# Shaping a minibinder against a fungal AMP-dependent synthetase/ligase

Our starting design was an 87-residue minibinder, set against an AMP-dependent synthetase/ligase domain-containing protein from Sordariomycetes, possibly just one domain of it.

Target: MANEHHARVAKWQGDLLPNIIDRLARDLPDAVYGEWPVLPTSYDAGFYTVTYAQLANAVNGLAWWLIDRVGRPSVPTADTEVLAYMGPNDVRLTALMFAAAKTGYVVFLPSPRNSAAAHQALFETLRCRLLATPDPVPAPAVAALEVVKPRHLAVPGVEELLHKDYPPYVSDKVFEKARWDPLVIV

Starting design: MDDETIELRRRAGGVRVERNESTGQPIIVLGMALSDEMRDALRALEAEVDPDHRLRVRPPDRPVRFLEALIALARRLARRRFRRRRR

Co-folded model of the target and the binder:
Amino acid sequence: MANEHHARVAKWQGDLLPNIIDRLARDLPDAVYGEWPVLPTSYDAGFYTVTYAQLANAVNGLAWWLIDRVGRPSVPTADTEVLAYMGPNDVRLTALMFAAAKTGYVVFLPSPRNSAAAHQALFETLRCRLLATPDPVPAPAVAALEVVKPRHLAVPGVEELLHKDYPPYVSDKVFEKARWDPLVIV
Amino acid sequence: MDDETIELRRRAGGVRVERNESTGQPIIVLGMALSDEMRDALRALEAEVDPDHRLRVRPPDRPVRFLEALIALARRLARRRFRRRRR
């Protein structure tokens, strides 16, 4: 109903985007967040759908994976630690943005068309020491890895994130303190 | 100049634009909370949101991942504010 939709959008005021995802996953777990192509370079194999419950679960999995791999950063008042991500068009980009937000990181999405010099300058400007990719490493990410030489993290596969159950990762961020924190850098 | 730009971004809410001097390209930062401008844009799209809470973006008949739509809207809004300030 239009009234129910308007009420839900109004409730997004005064809340953090990761919290909105968790609320939708609780209240409307089977509602479809969106869909992605099965193949990263083609629509020939069709699309898979992801519900809010599935997205929230994938976010939890990536949050615990991130803490396990690199730990929780100190949350400085002026700086949020940057996690670069380069990967294909699948659900992991979206889930990692929310997982990073929950754990004290911000995702940076470097352009795959950047020159080596642009990668080097952007990673330096952002003080970014971490680059996450799928396994195998996508071709555009190889150049960034070779030039920047960041710490490399291999993100779990889509099938694992969509089919394994993960414990919730609860962020302690509150709106009044975190409203200006970055969610994603592009 | 940088202080004025920072103040304008704070007033606009959760979208910031910074220029990378080495590349000449803007760095766009989307914040954790929706700005008033982003909320108004989402409300304007509500009639095109299906019962599964998907936003419609181009092409309009495919499910739309709303975070990706927010990023696209943030880029559009940041470009308008950035260009007006520059002339």

The binder's second strand paired with the target strand running from Leu183 to Val186. The following loop tucked binder Met32 among target Pro18, Ala101 and Leu183, while the third helix lay against target Leu17, Ile21, Tyr33 and Met97. Every structure and binding change here was computed, and none was measured.

## Step 1: R62D/R65K

Neither arginine, in the binder's third helix or the loop before it, had a steady contact. With both swaps applied, predicted binding went up, making this the working design.

The pose shifted: Asp62 hydrogen-bonded to target Tyr52, and Lys65 to the backbone of target Tyr33. Either new anchor may have helped.

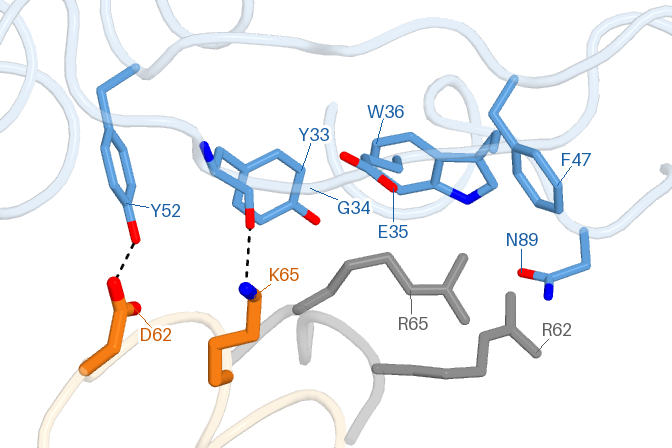
R62D/R65K near target Tyr33 and Tyr52, with old side chains gray, new ones orange and target residues blue. These views use one predicted model apiece and draw its polar contacts as dashes; the text follows the consensus of the predictions, so the two can differ.

## Step 2: R10T/L30D

Binder Arg10 grazed target Trp180, while Leu30 paired with the target strand and rested against its Val184. These swaps brought a steep decline in predicted binding, and we dropped them.

No reliable pose emerged. A charge in that greasy spot was plausibly costly, though Thr10 may have contributed.

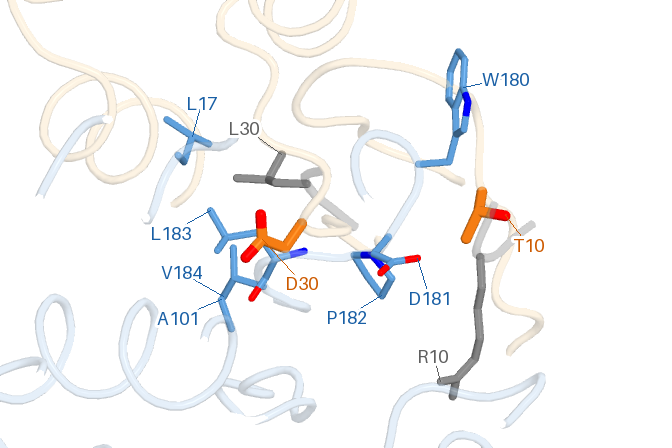
R10T/L30D overlaid on the earlier pose, near target Trp180 and Val184.

## Step 3: P63L/E68F

In the binder's third helix, Pro63 touched target Trp12 and Ile20, and Glu68 hydrogen-bonded to target Tyr33 and Thr94. Predicted affinity was badly compromised, so neither swap stayed.

The placement became uncertain. Losing either proline's rigidity or glutamate's hydrogen bonds could have been responsible.

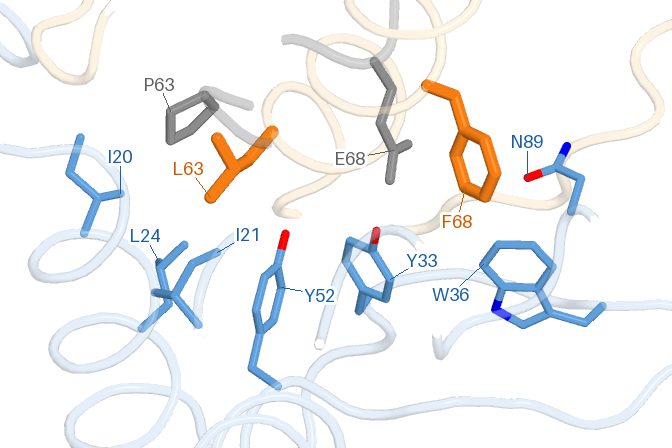
P63L/E68F near target Ile20, Leu24 and Tyr33.

## Step 4: P63I

Here only binder Pro63 changed, beside target Trp12 and Ile20. The result was predicted to be far inferior to the working design and was discarded.

Again there was no dependable pose. Hydrophobicity alone seemed insufficient, perhaps because proline's compact ring both starts the helix and fits this surface.

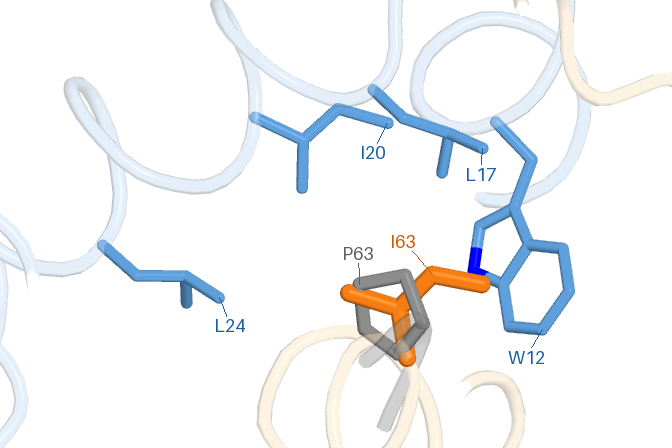
P63I among target Trp12, Leu17, Ile20 and Leu24.

## Step 5: A33D

Ala33, in the binder loop after the pairing strand, leaned on target Arg179. With aspartate there, predicted binding went down, and alanine stayed.

Asp33 formed a salt bridge with that arginine and touched target Phe175, but binder Met32 lost target Leu16, Pro18 and Arg179 while gaining Pro182. The bridge may not have repaid disturbing the loop.

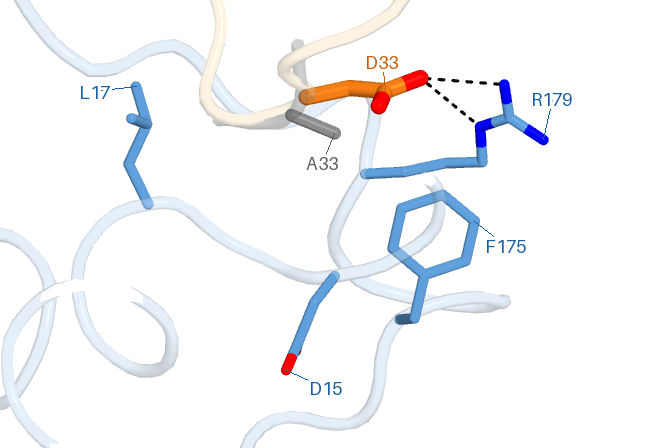
A33D beside target Phe175 and Arg179.

## Step 6: I28V/D62R

Binder Ile28 shared backbone hydrogen bonding with target Val186, and Asp62 bonded to target Tyr52. Introducing the pair gave a large predicted decline, so we left it behind.

Val28 preserved the pairing, but Arg62 merely brushed target Val32 and Tyr52, and binder Asp61 lost its salt bridge to target Arg8. Either swap could have carried the cost.

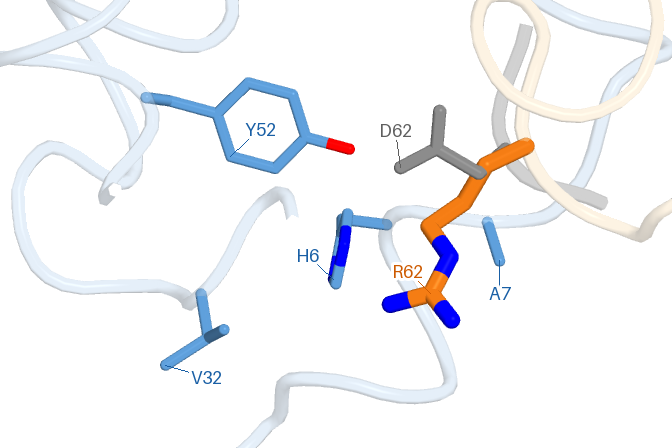
D62R near target Val32 and Tyr52.

## Step 7: M32Q/M38S

Binder Met32 nestled among target Leu16, Pro18, Ala101 and Leu183, while Met38 had no lasting contact. Predicted affinity improved, and both swaps joined the working design.

Gln32 kept the backbone bonds to target Leu17 and Asp181 and added a hydrogen bond to the backbone of target Pro182. An amide may suit this partly polar pocket, although Ser38, still without contacts, could have helped indirectly.

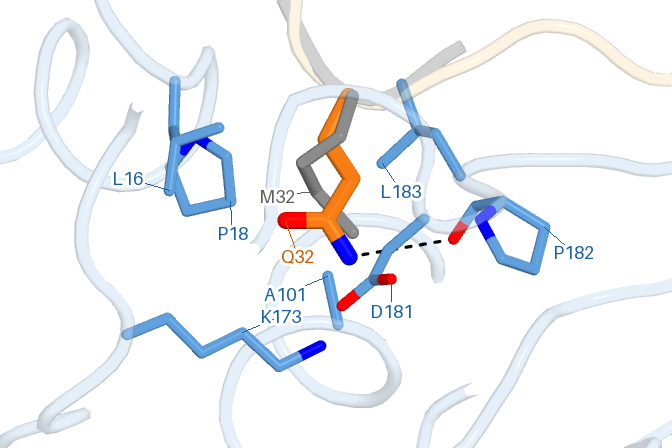
M32Q among target Leu16, Pro18, Asp181 and Pro182.

## Step 8: A12L/Q32V

Binder Ala12 skimmed target Trp180, and Gln32 held its bond to target Pro182. For modelled binding, this variant fell far below the working design and was set aside.

Leu12 found no steady partner. Val32 kept the backbone bonds but had no amide to offer, a likely cost that we could not separate from Leu12's effect.

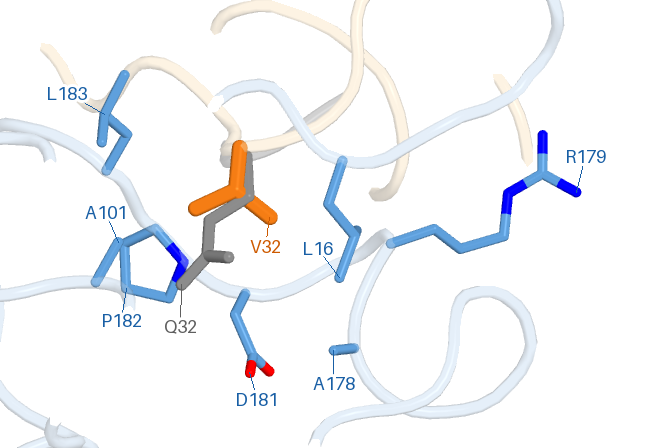
Q32V near target Arg179, Asp181, Pro182 and Leu183.

## Step 9: A78V

Ala78, late in the binder's third helix, touched target Val186. When valine replaced it, predicted binding rose, and we carried it forward.

Val78 met the same residue, probably covering it more fully with its larger nonpolar side chain. Elsewhere, binder Arg11 gained contact with target Trp180.

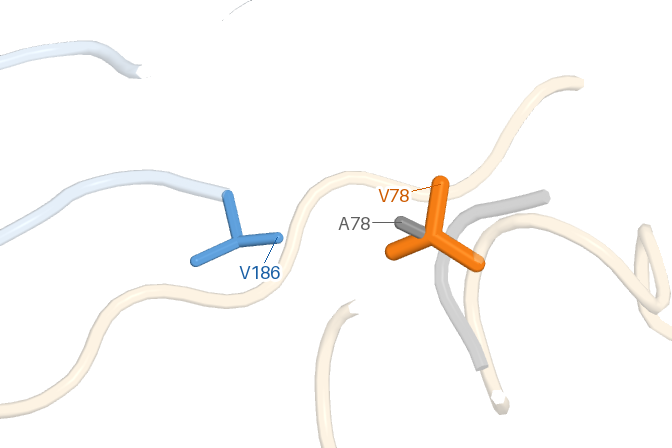
A78V beside target Val186.

## Step 10: I28V

Binder Ile28, paired through its backbone with target Val186, now changed alone. What we got was a sharp decline in predicted binding, so isoleucine remained.

The pairing survived, though binder Arg11 lost target Trp180. These contacts hardly explained so large a drop, but this swap could have accounted for step 6.

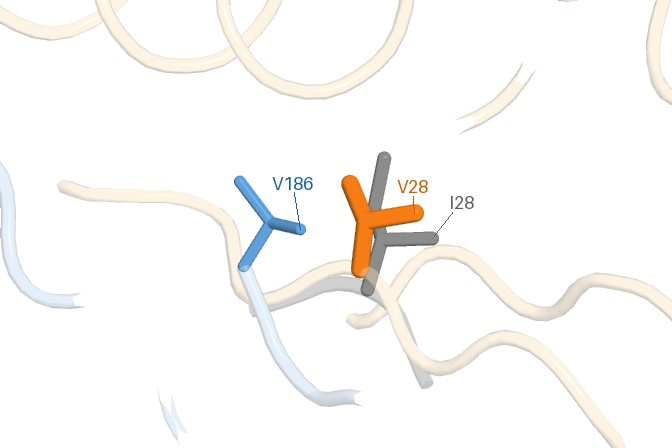
I28V beside target Val186.

## Step 11: P63R

Binder Pro63 now sat against target Trp12, Ile20 and Leu24. With arginine, predicted affinity was severely compromised, and proline stayed.

The complex had no trustworthy pose. A long, charged side chain presumably suited this nonpolar patch poorly, and, like isoleucine, it gave up the ring.

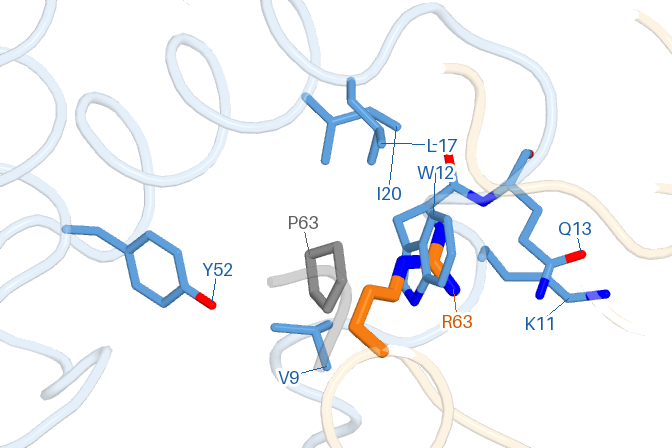
P63R overlaid on the earlier pose, near target Trp12, Leu17 and Ile20.

## Step 12: Q32P/P63R

Binder Gln32 bonded to the backbone of target Leu17, Asp181 and Pro182, while Pro63 occupied its nonpolar patch. This variant was predicted to bind far less well than the working design and went no further.

No convincing pose appeared. Pro32 could not donate a backbone hydrogen bond, but P63R had already caused the same result alone.

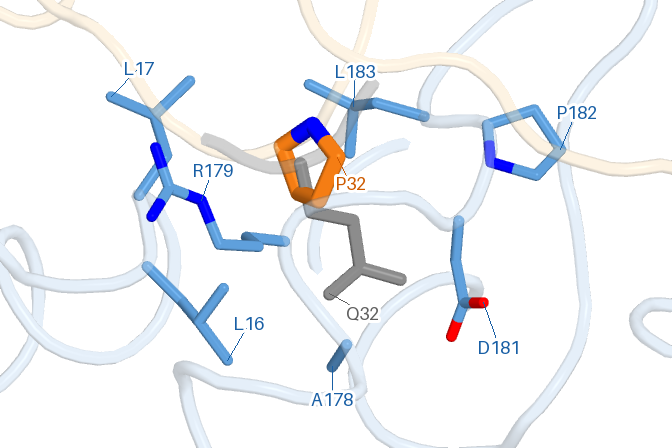
Q32P near target Leu17, Asp181 and Pro182.

## Step 13: G31F/Q32L

Binder Gly31 lightly touched target Asp181 through Leu183, next to Gln32 in its pocket. With both replaced, predicted binding went down, and we kept neither swap.

Phe31 reached target Trp180 and Leu32 reached target Lys173, but the side-chain bond to target Pro182 disappeared. Extra nonpolar contact apparently failed to offset losing that bond, glycine's flexibility, or both.

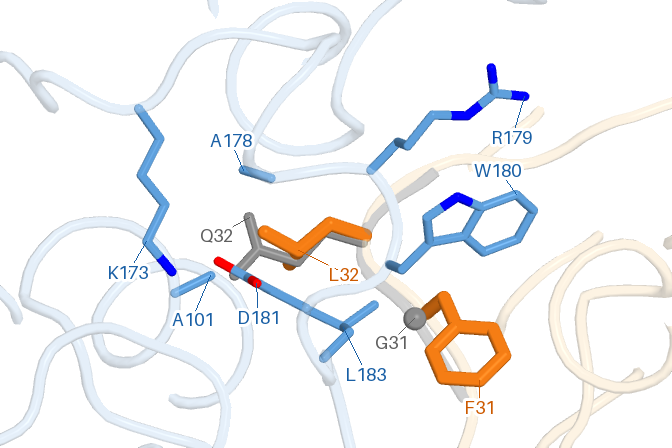
G31F/Q32L near target Lys173, Trp180 and Asp181.

## Step 14: V64I

Val64, early in the binder's third helix, touched target Tyr33. Introducing isoleucine brought a predicted improvement, which became the working design.

Ile64 retained that contact and also reached target Ile21, Tyr52 and Leu55. Its extra carbon probably filled spare room in this hydrophobic hollow.

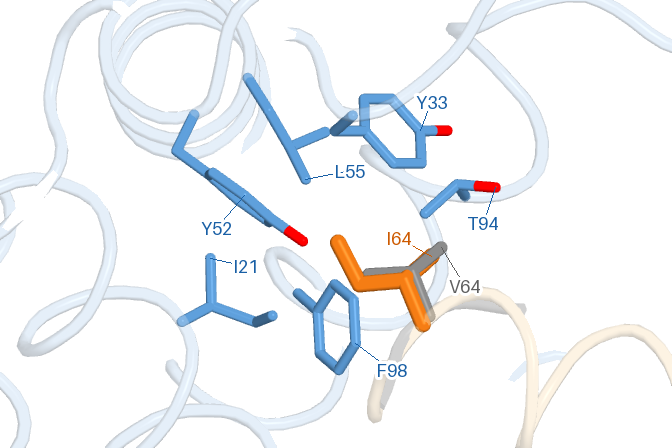
V64I among target Ile21, Tyr33, Tyr52 and Leu55.

## Step 15: I28V/E68M

Binder Ile28 still paired with target Val186, while Glu68 now only grazed target Tyr33 and Thr94. Predicted affinity suffered heavily, and the pair was dropped.

Met68 made only glancing contacts, extending to target Leu93 and Met97, and binder Val29 lost target Pro182. Given step 10, Val28 was the likelier cause.

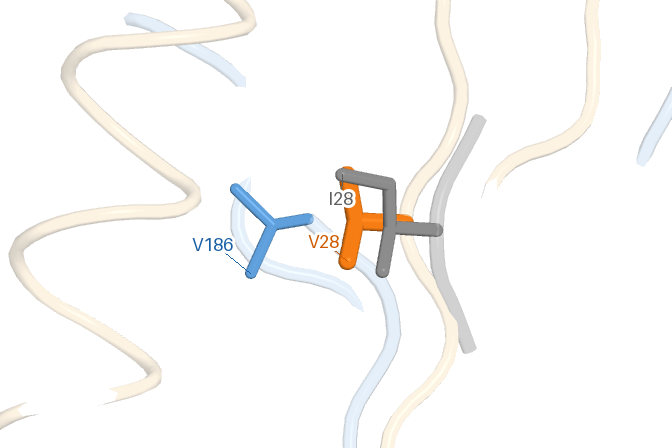
I28V next to target Val186.

## Step 16: E68V/R75I

Along the binder's third helix, Glu68 skimmed target Tyr33 and Thr94, and Arg75 lay against target Val186. Modelled binding was far inferior to the working design's, so both original residues stayed.

The replacements touched the same partners, but the binder lost contacts with target Trp12 and Gln13. Two beta-branched residues may have strained the helix, though neither was tried alone.

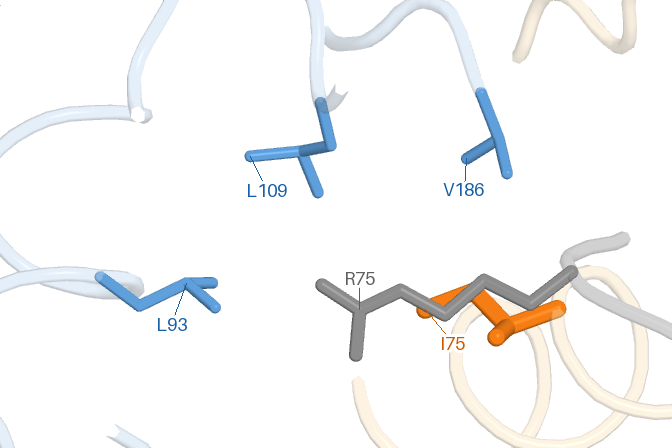
R75I near target Leu93, Leu109 and Val186.

## Step 17: L30I

Binder Leu30 paired with target Leu183 and Val184, its side chain against the latter. When isoleucine took its place, predicted binding fell, and leucine stayed.

Those contacts persisted, but the binder's hold on target Trp12 and Gln13 loosened. The different branching may have nudged the pose.

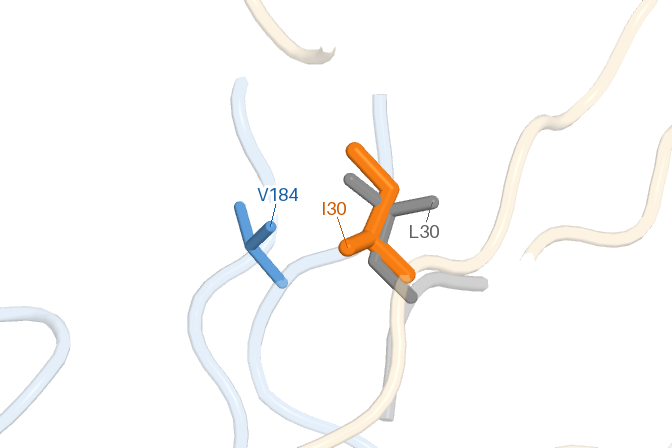
L30I beside target Val184.

## Step 18: L30A

The same binder leucine, resting against target Val184, was shortened to alanine. This gave a large decline in predicted binding and was not kept.

Backbone pairing held, but the side-chain contact vanished. Together with step 17, this suggested that both leucine's bulk and its shape mattered.

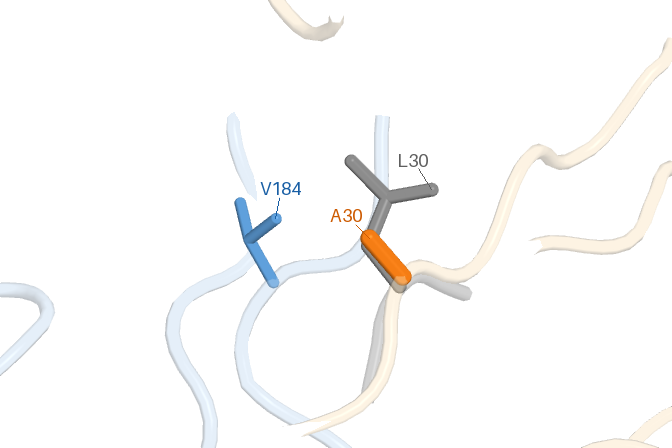
L30A beside target Val184.

## What this target wants

The best design came from step 14 and carried M32Q/M38S/R62D/V64I/R65K/A78V. It had a confidently modelled interface and was predicted to bind far better than the start.

Final design: MDDETIELRRRAGGVRVERNESTGQPIIVLGQALSDESRDALRALEAEVDPDHRLRVRPPDDPIKFLEALIALARRLVRRRFRRRRR

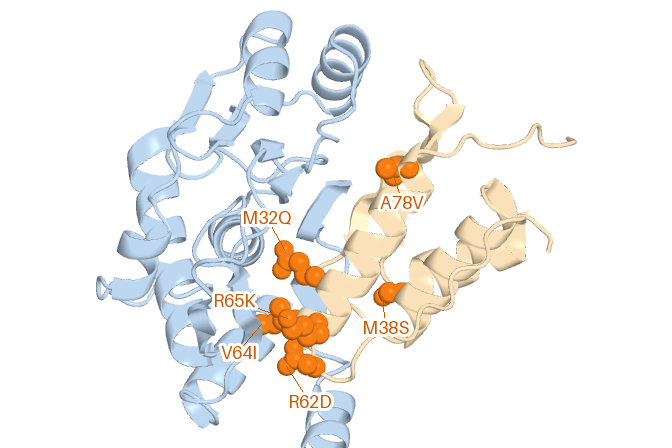
The final complex, with the target pale blue, the binder pale orange and side chains changed from the start as orange spheres.

The predictions favored a binder strand paired with target Leu183 through Val186, keeping isoleucine at binder position 28 and leucine at 30. In the following loop, they favored a small Ala33 and a Gln32 able to hydrogen-bond to the target backbone, although glutamine was never tested alone.

Along the binder's third helix, they favored fitted nonpolar side chains: Pro63 against target Trp12, Ile20 and Leu24, Ile64 in the hollow by target Tyr33 and Tyr52, and Val78 over target Val186. Binder Leu67 and Ile71, never varied, continued that face. Asp62 supplied a polar link to target Tyr52, though it arrived together with Lys65.

The predictions argued against replacing binder Pro63, trimming Ile28, shrinking or reshaping Leu30, and putting aspartate at 33, even for a salt bridge. They rewarded modest enlargements where a nonpolar contact already existed, with the pairing strand left intact.